The starting design was a helical minibinder of 93 residues, modelled against a DNA-binding response regulator from Sphingomonadales. It rested on the target mainly through its first and fourth helices, with the third reaching a second patch.

Target sequence: MPTVDLLVTSPPGFAAQDVAPDGFELRLGRLDRAVPGDGPVWIALDWELEGETGLDRCKALRADPRYVRAHIVMLLPENSLDDARAALAAGANDAMLAPLDPDKLREQMEKLLPQQAQSAHGGRLQYGPLLVDCDAIQARWNGTLLQLPLNEFRLLYFLGCNANRVLSRNELIAGLGKDDQPIDERTVDVWVARLRRALAQAGAEGVVRTVRPLGYVLDLD

Starting binder: SASLIRAIRRLLKEMYADFGGYDDKLSNRLNEMLRLINKIANSSDKEEMKEYISEIEDITFEIEGKYGFLGDEFLMDVDLLFIFLRALRDALN

In silico complex, binder last:
Amino acid sequence: MPTVDLLVTSPPGFAAQDVAPDGFELRLGRLDRAVPGDGPVWIALDWELEGETGLDRCKALRADPRYVRAHIVMLLPENSLDDARAALAAGANDAMLAPLDPDKLREQMEKLLPQQAQSAHGGRLQYGPLLVDCDAIQARWNGTLLQLPLNEFRLLYFLGCNANRVLSRNELIAGLGKDDQPIDERTVDVWVARLRRALAQAGAEGVVRTVRPLGYVLDLD
Amino acid sequence: SASLIRAIRRLLKEMYADFGGYDDKLSNRLNEMLRLINKIANSSDKEEMKEYISEIEDITFEIEGKYGFLGDEFLMDVDLLFIFLRALRDALN
């Protein structure tokens, strides 16, 4: 059974079993003492911390190689648009009203931690330096974790499943499962640019290539 | 609650000011979402309110796909919309 680490900055008021998503063993720990494993890392980050702000800690976590793929939830003291905006700008993935509700957190984990791909074919793509694990929502390039939002992760998985084959923008849209809403092909270009930046940070520059006017290809030969 | 509705309305007005000038279709969709949030503010029927939230979410997905090329600032505002819409839906349960 795969493991997810949930790291907190203050006592959470619940046990690990209260938040454990289906199909995962959850390890609940303190952020300041944790040694995270190789699986998904979730961080519930308080707005105010002893000696610093949660915003400053969030920025530091995003610069820390151990937390490249961490899903950071900022806990807000109130439903403030300005505070939520600041949290996202600091690198948080999400914001929730304090105190942390274990049911809401478990629901989010269940949405974002894929379960069906794991059971069908292991939910894993290993192709040269690329490892994509759909169960963990985790990708690595030569062992280096990639920091990817969900759309860019899905793009990387779909490109990897079709490695070395040029995919049109419409094929990419279909592969993301966004066929019920009109999507401008230029939006795909923004998502690819964001994916390229994450790959470059891991030393994988140039592996996603533009083939004008046809589309994009992930080169893994 | 009333604070979540105010946050969503303010965000939509900011998006309209920042991005609504791009084309008439985007400004119309943003105005439609403003109209829907005002309907939520005036409703006392939780199921009706959840229907309006779903309509706003649908428009949000639409504009994300059609206008995401406007850049990271636009996409951050889309992320904020989803955060506050989820919070509003949760407050009705």

On helix 4, the binder's Met76, Leu80, Ile83 and Phe84 covered a largely nonpolar surface around target Leu81, Ala84 and Leu88. Salt bridges bordered it: binder Arg10 with target Asp82, binder Glu14 and Asp77 with target Arg85, binder Arg86 with target Asp94, and binder Asp90 with target Lys104. Helix 3 lay against the target's stretch from Gln181 to Thr187.

All structures and outcomes here were computed, and none was confirmed by experiment. Each round mutated the parent, meaning the best design so far, and was compared with it. All mutations were in the binder.

Round 1 combined Tyr22→Gln with Leu80→Trp and scored far below the parent. Tyr22 had only grazed target Arg186, whereas Leu80 had nestled among target Leu81, Ala84, Arg85 and Leu88. The variant could not be placed reliably. An indole may be too bulky for the leucine's niche, although the two mutations were not separated.

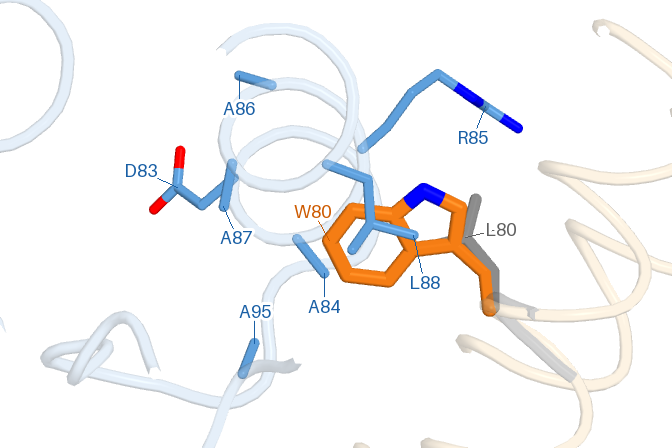
Leu80→Trp laid onto the parent's pose near target Ala84, Arg85 and Leu88, with the old side chain gray, the new one orange and target residues blue. In every panel, a dashed line is a polar contact in that particular model; the text goes by what most predictions agree on, which may be fewer bonds.

With Met76→Phe and Arg86→Phe, in round 2, predicted binding was much weaker. Met76 had leaned on target Leu88 and Ala89, and Arg86 had paired with target Asp94 while hydrogen-bonding to the backbone of target Ala95. No dependable pose emerged. Phenylalanine can supply neither of the arginine's polar interactions, which plausibly contributed.

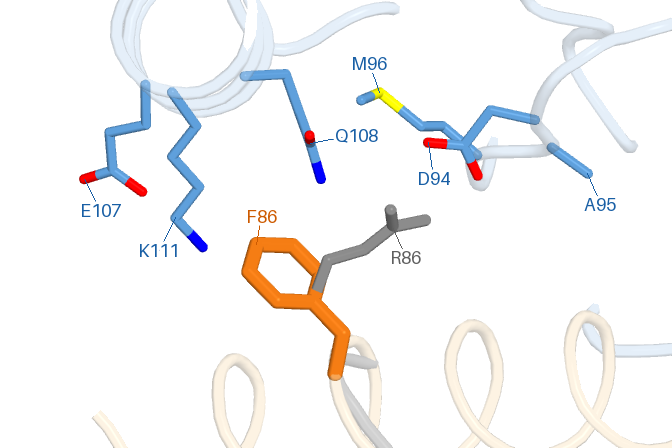
Arg86→Phe laid onto the parent's pose beside target Asp94, Ala95 and Met96.

Round 3 made Arg10→Asn, which scored below the parent. This helix 1 arginine had lain against target Leu81 and bridged to target Asp82. A short, neutral amide would probably do neither job as well, but the variant's placement was too uncertain to show new contacts.

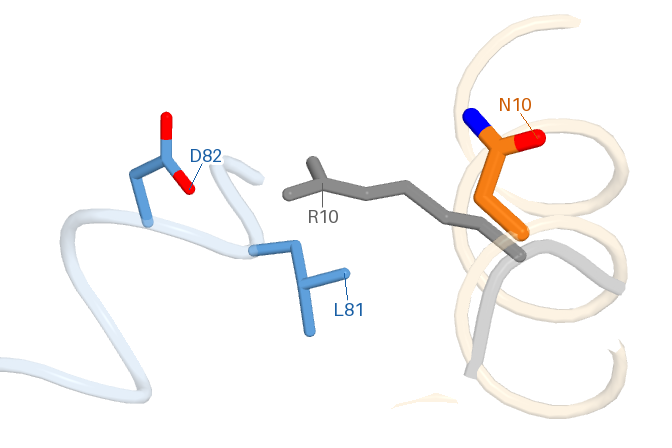
Arg10→Asn with target Leu81 and Asp82.

In round 4, Asn38→Asp and Ile56→Met together strengthened predicted binding, and both were carried forward. Neither position, in helices 2 and 3 respectively, touched the target consistently before or after. Elsewhere, binder Asp72 lost its salt bridge to target Arg197. The contacts do not explain the gain.

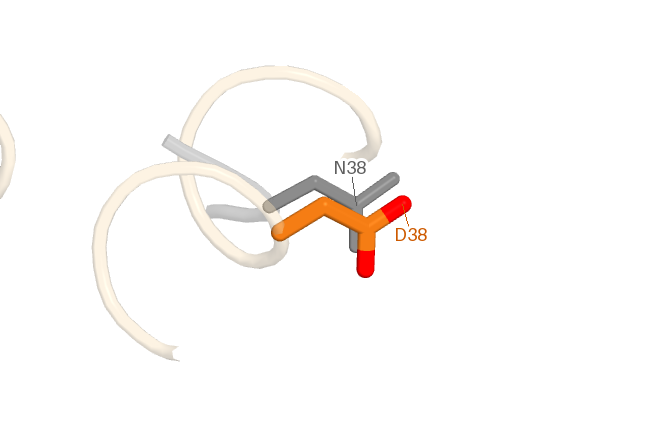
Asn38→Asp, with no target residue near enough to be drawn.

Round 5 paired Leu80→Trp with Ile83→Gln, and the variant scored far below its new parent. Both original side chains had pressed against target Leu88, and no trustworthy pose remained without them. A second large loss involving Trp80 supported the suspicion of crowding, though making position 83 polar could also have been costly.

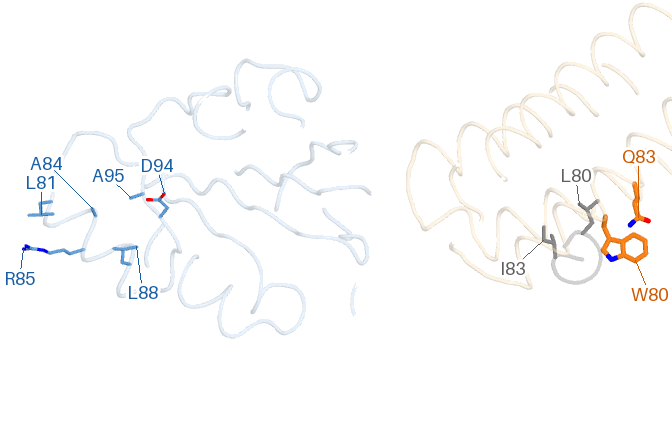
Leu80→Trp and Ile83→Gln among target Ala84, Arg85, Leu88 and Asp94.

Glu14→Lys and Asp79→Asn, in round 6, gave weaker predicted binding. On helix 1, Glu14 had formed a salt bridge with target Arg85; the lysine still touched that arginine but brought like charges together. Position 79 only brushed target Leu88 in either form. The binder also shifted, losing hydrogen bonds to target Arg186 and Thr187. Charge reversal seems the likelier cause, though it was not tested alone.

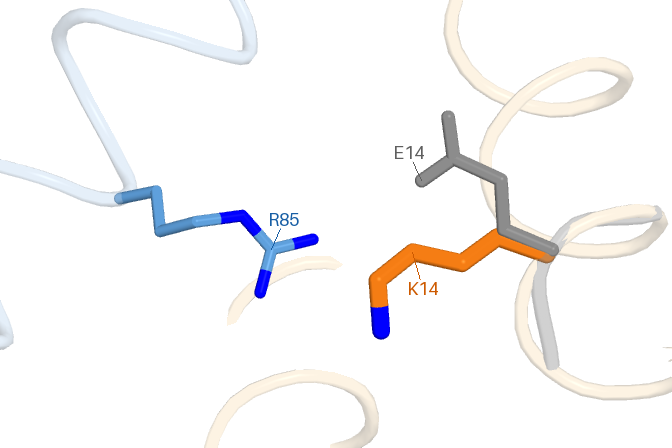
Glu14→Lys beside target Arg85, with the parent laid onto the new pose.

Round 7 introduced Ala7→Asn, which scored above the parent and was kept. The alanine, on helix 1, had scarcely reached target Asn79 and Leu81. Asparagine hydrogen-bonded to the backbone of the former and rested against the latter. Its extra length and its amide apparently suited a loop with an accessible backbone.

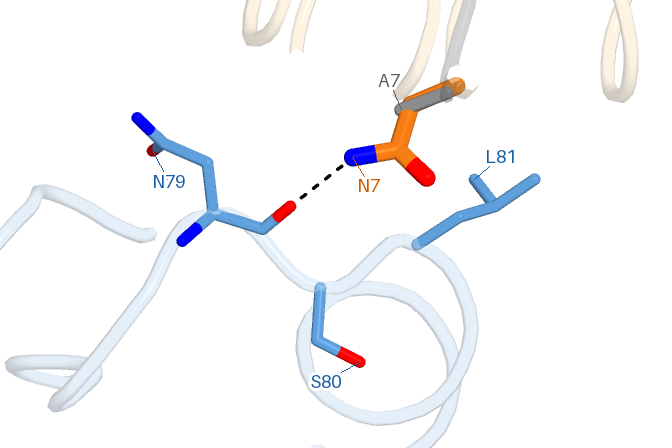
Ala7→Asn with target Asn79, Ser80 and Leu81.

After Glu55→Gln and Ala87→Trp in round 8, predicted binding was stronger, and this variant became the parent. Position 55, on helix 3, had no lasting target contact in either form. On helix 4, Ala87 had hardly met target Asn79, but the tryptophan spread over target Asn79, Ala95, Met96 and Leu97 and hydrogen-bonded to the Ala95 backbone. Binder Ser3 and Asn7 also gained hydrogen bonds to target Asn79, while binder Leu80 lost contact with target Leu81. The indole, a broad face with a hydrogen-bond donor, offered a likely explanation, though this round alone could not assign the credit.

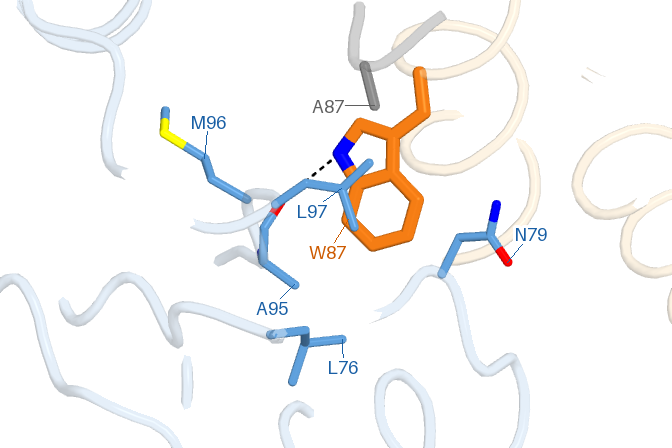
Ala87→Trp with target Leu76, Asn79, Ala95, Met96 and Leu97.

Round 9, Glu14→Leu with Leu80→Arg, scored far below the parent. Glu14 had paired with target Arg85, and Leu80 had fitted against target Ala84, Arg85 and Leu88. The variant had no reliable pose, but removing an acid and adding a positive charge near the same target arginine would be expected to be unfavorable.

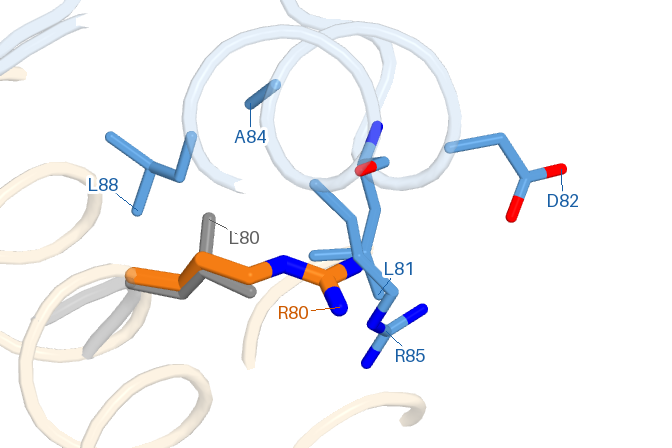
Leu80→Arg laid onto the parent's pose among target Leu81, Ala84, Arg85 and Leu88.

Phe84→Leu left predicted binding about the same in round 10, so the parent stood. The ring had covered target Asn79, Leu81 and Ala84, whereas leucine only skimmed Leu81, and binder Asn7 lost a hydrogen bond to target Asn79. Neighbors may have compensated: binder Leu80 regained target Leu81, and binder Trp87 reached target Leu76.

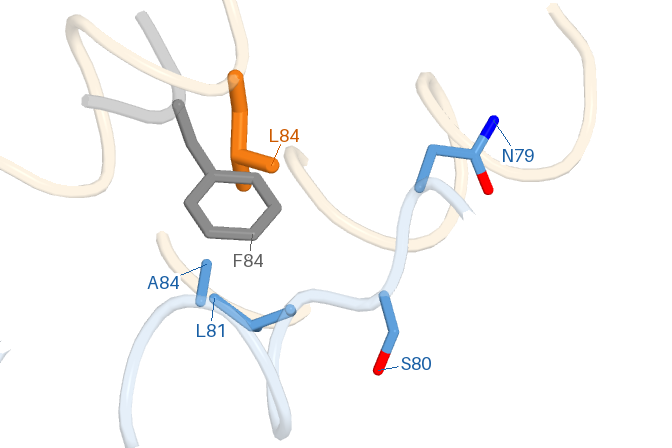
Phe84→Leu with target Asn79, Ser80, Leu81 and Ala84.

In round 11, Met76→Gln scored roughly level with the parent and was not adopted. Glutamine kept the contact with target Leu88 but gave up that with target Ala89. A flexible side chain of similar length seemed sufficient here, even with a polar tip.

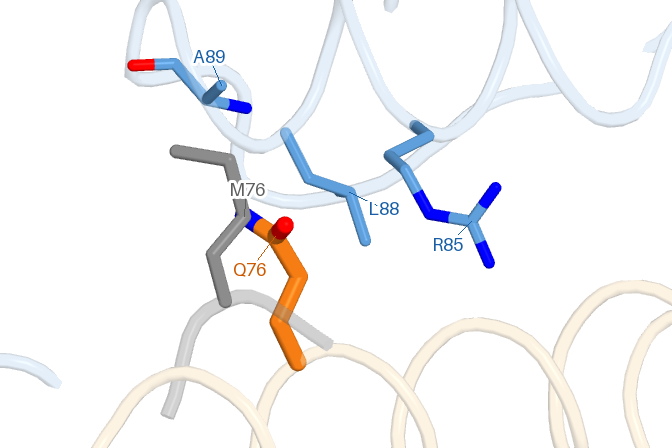
Met76→Gln with target Arg85, Leu88 and Ala89.

Round 12 made Trp87→Pro and Asp90→Asn, and predicted binding weakened greatly. Proline retained none of the tryptophan's contacts, and the neutral Asn90 gave up the salt bridge to target Lys104, leaving only a glancing touch. Binder Ser3 and Asn7 also lost hydrogen bonds to target Asn79. Either mutation could have contributed, and proline, which lacks a backbone NH, may also have strained helix 4.

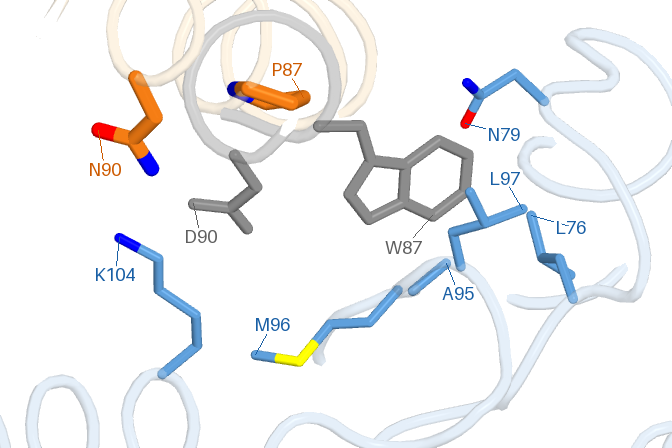
Trp87→Pro and Asp90→Asn with target Asn79, Ala95, Met96, Leu97 and Lys104.

Asp79→Gln, in round 13, made no appreciable difference to predicted binding, and the parent was retained. The helix 4 aspartate had been at the limit of contact with target Leu88 and Arg194. Glutamine settled against Leu88 and hydrogen-bonded to the backbone of target Asn93. Why these additions brought no gain was not evident from the contacts.

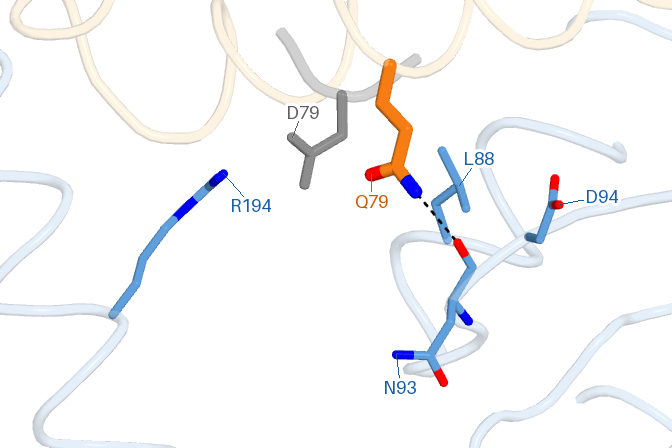
Asp79→Gln with target Leu88, Asn93, Asp94 and Arg194.

Round 14 tested Trp87→Arg alone, and it scored far below the parent. Arginine hydrogen-bonded to target Asn79 and the target's Ala95 backbone, but lost the indole's packing across those residues and target Met96 and Leu97. Hydrogen bonds from binder Ser3, Asn7 and Arg86 disappeared too. This single mutation showed that Trp87 mattered, and suggested that length and hydrogen bonding could not replace its aromatic surface.

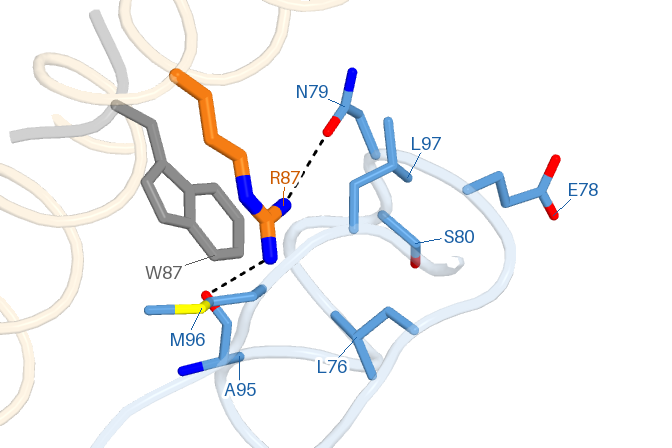
Trp87→Arg with target Leu76, Asn79, Ala95, Met96 and Leu97.

With Leu36→Ile, round 15 scored on a par with the parent, which stayed in place. Neither side chain at this helix 2 position engaged the target steadily, consistent with a conservative exchange away from the interface.

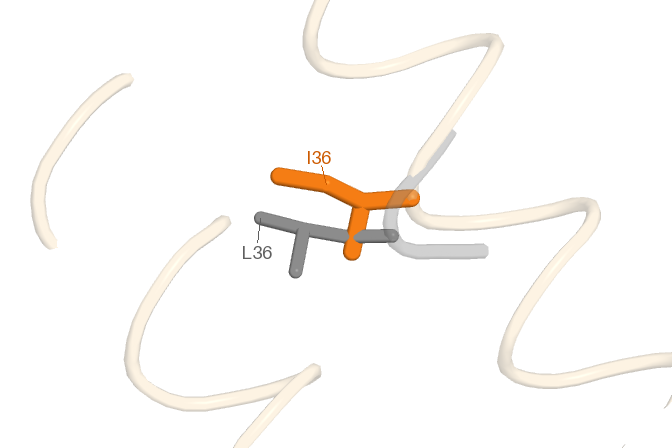
Leu36→Ile, with no target residue near enough to be drawn.

The best design overall was the one from round 8, carrying Ala7→Asn, Asn38→Asp, Glu55→Gln, Ile56→Met and Ala87→Trp. It scored far above the starting design, and its interface was predicted with confidence.

Final binder: SASLIRNIRRLLKEMYADFGGYDDKLSNRLNEMLRLIDKIANSSDKEEMKEYISQMEDITFEIEGKYGFLGDEFLMDVDLLFIFLRWLRDALN

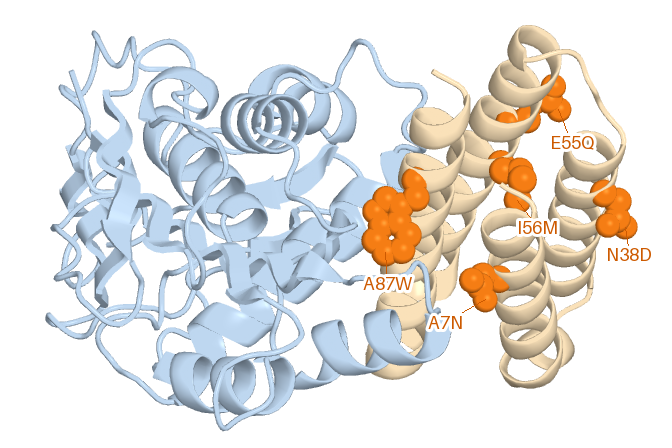
The final complex, with the target pale blue, the binder pale orange and the side chains that differ from the start as orange spheres.

Against this target, the predictions favored an interface carried by helix 4 and supported by helix 1. The clearest preferences were tryptophan at binder position 87, covering target Ala95 to Leu97, asparagine at 7, bonding to target Asn79, and arginine at 10, pairing with target Asp82. Paired mutations argued less directly for medium-sized aliphatic side chains at 80 and 83 against target Leu88, an acid at 14 facing target Arg85, arginine at 86 facing target Asp94, and an acid at 90 facing target Lys104. Binder Glu64 and Asp72 paired with target Arg194 and Arg197 in the final model but were never varied. There was latitude for glutamine at binder position 76 or 79, and for leucine at 84. The predictions disfavored designs that put a bulky or charged residue at 80, added positive charge near target Arg85, removed the bordering salt bridges, or gave up the indole at 87.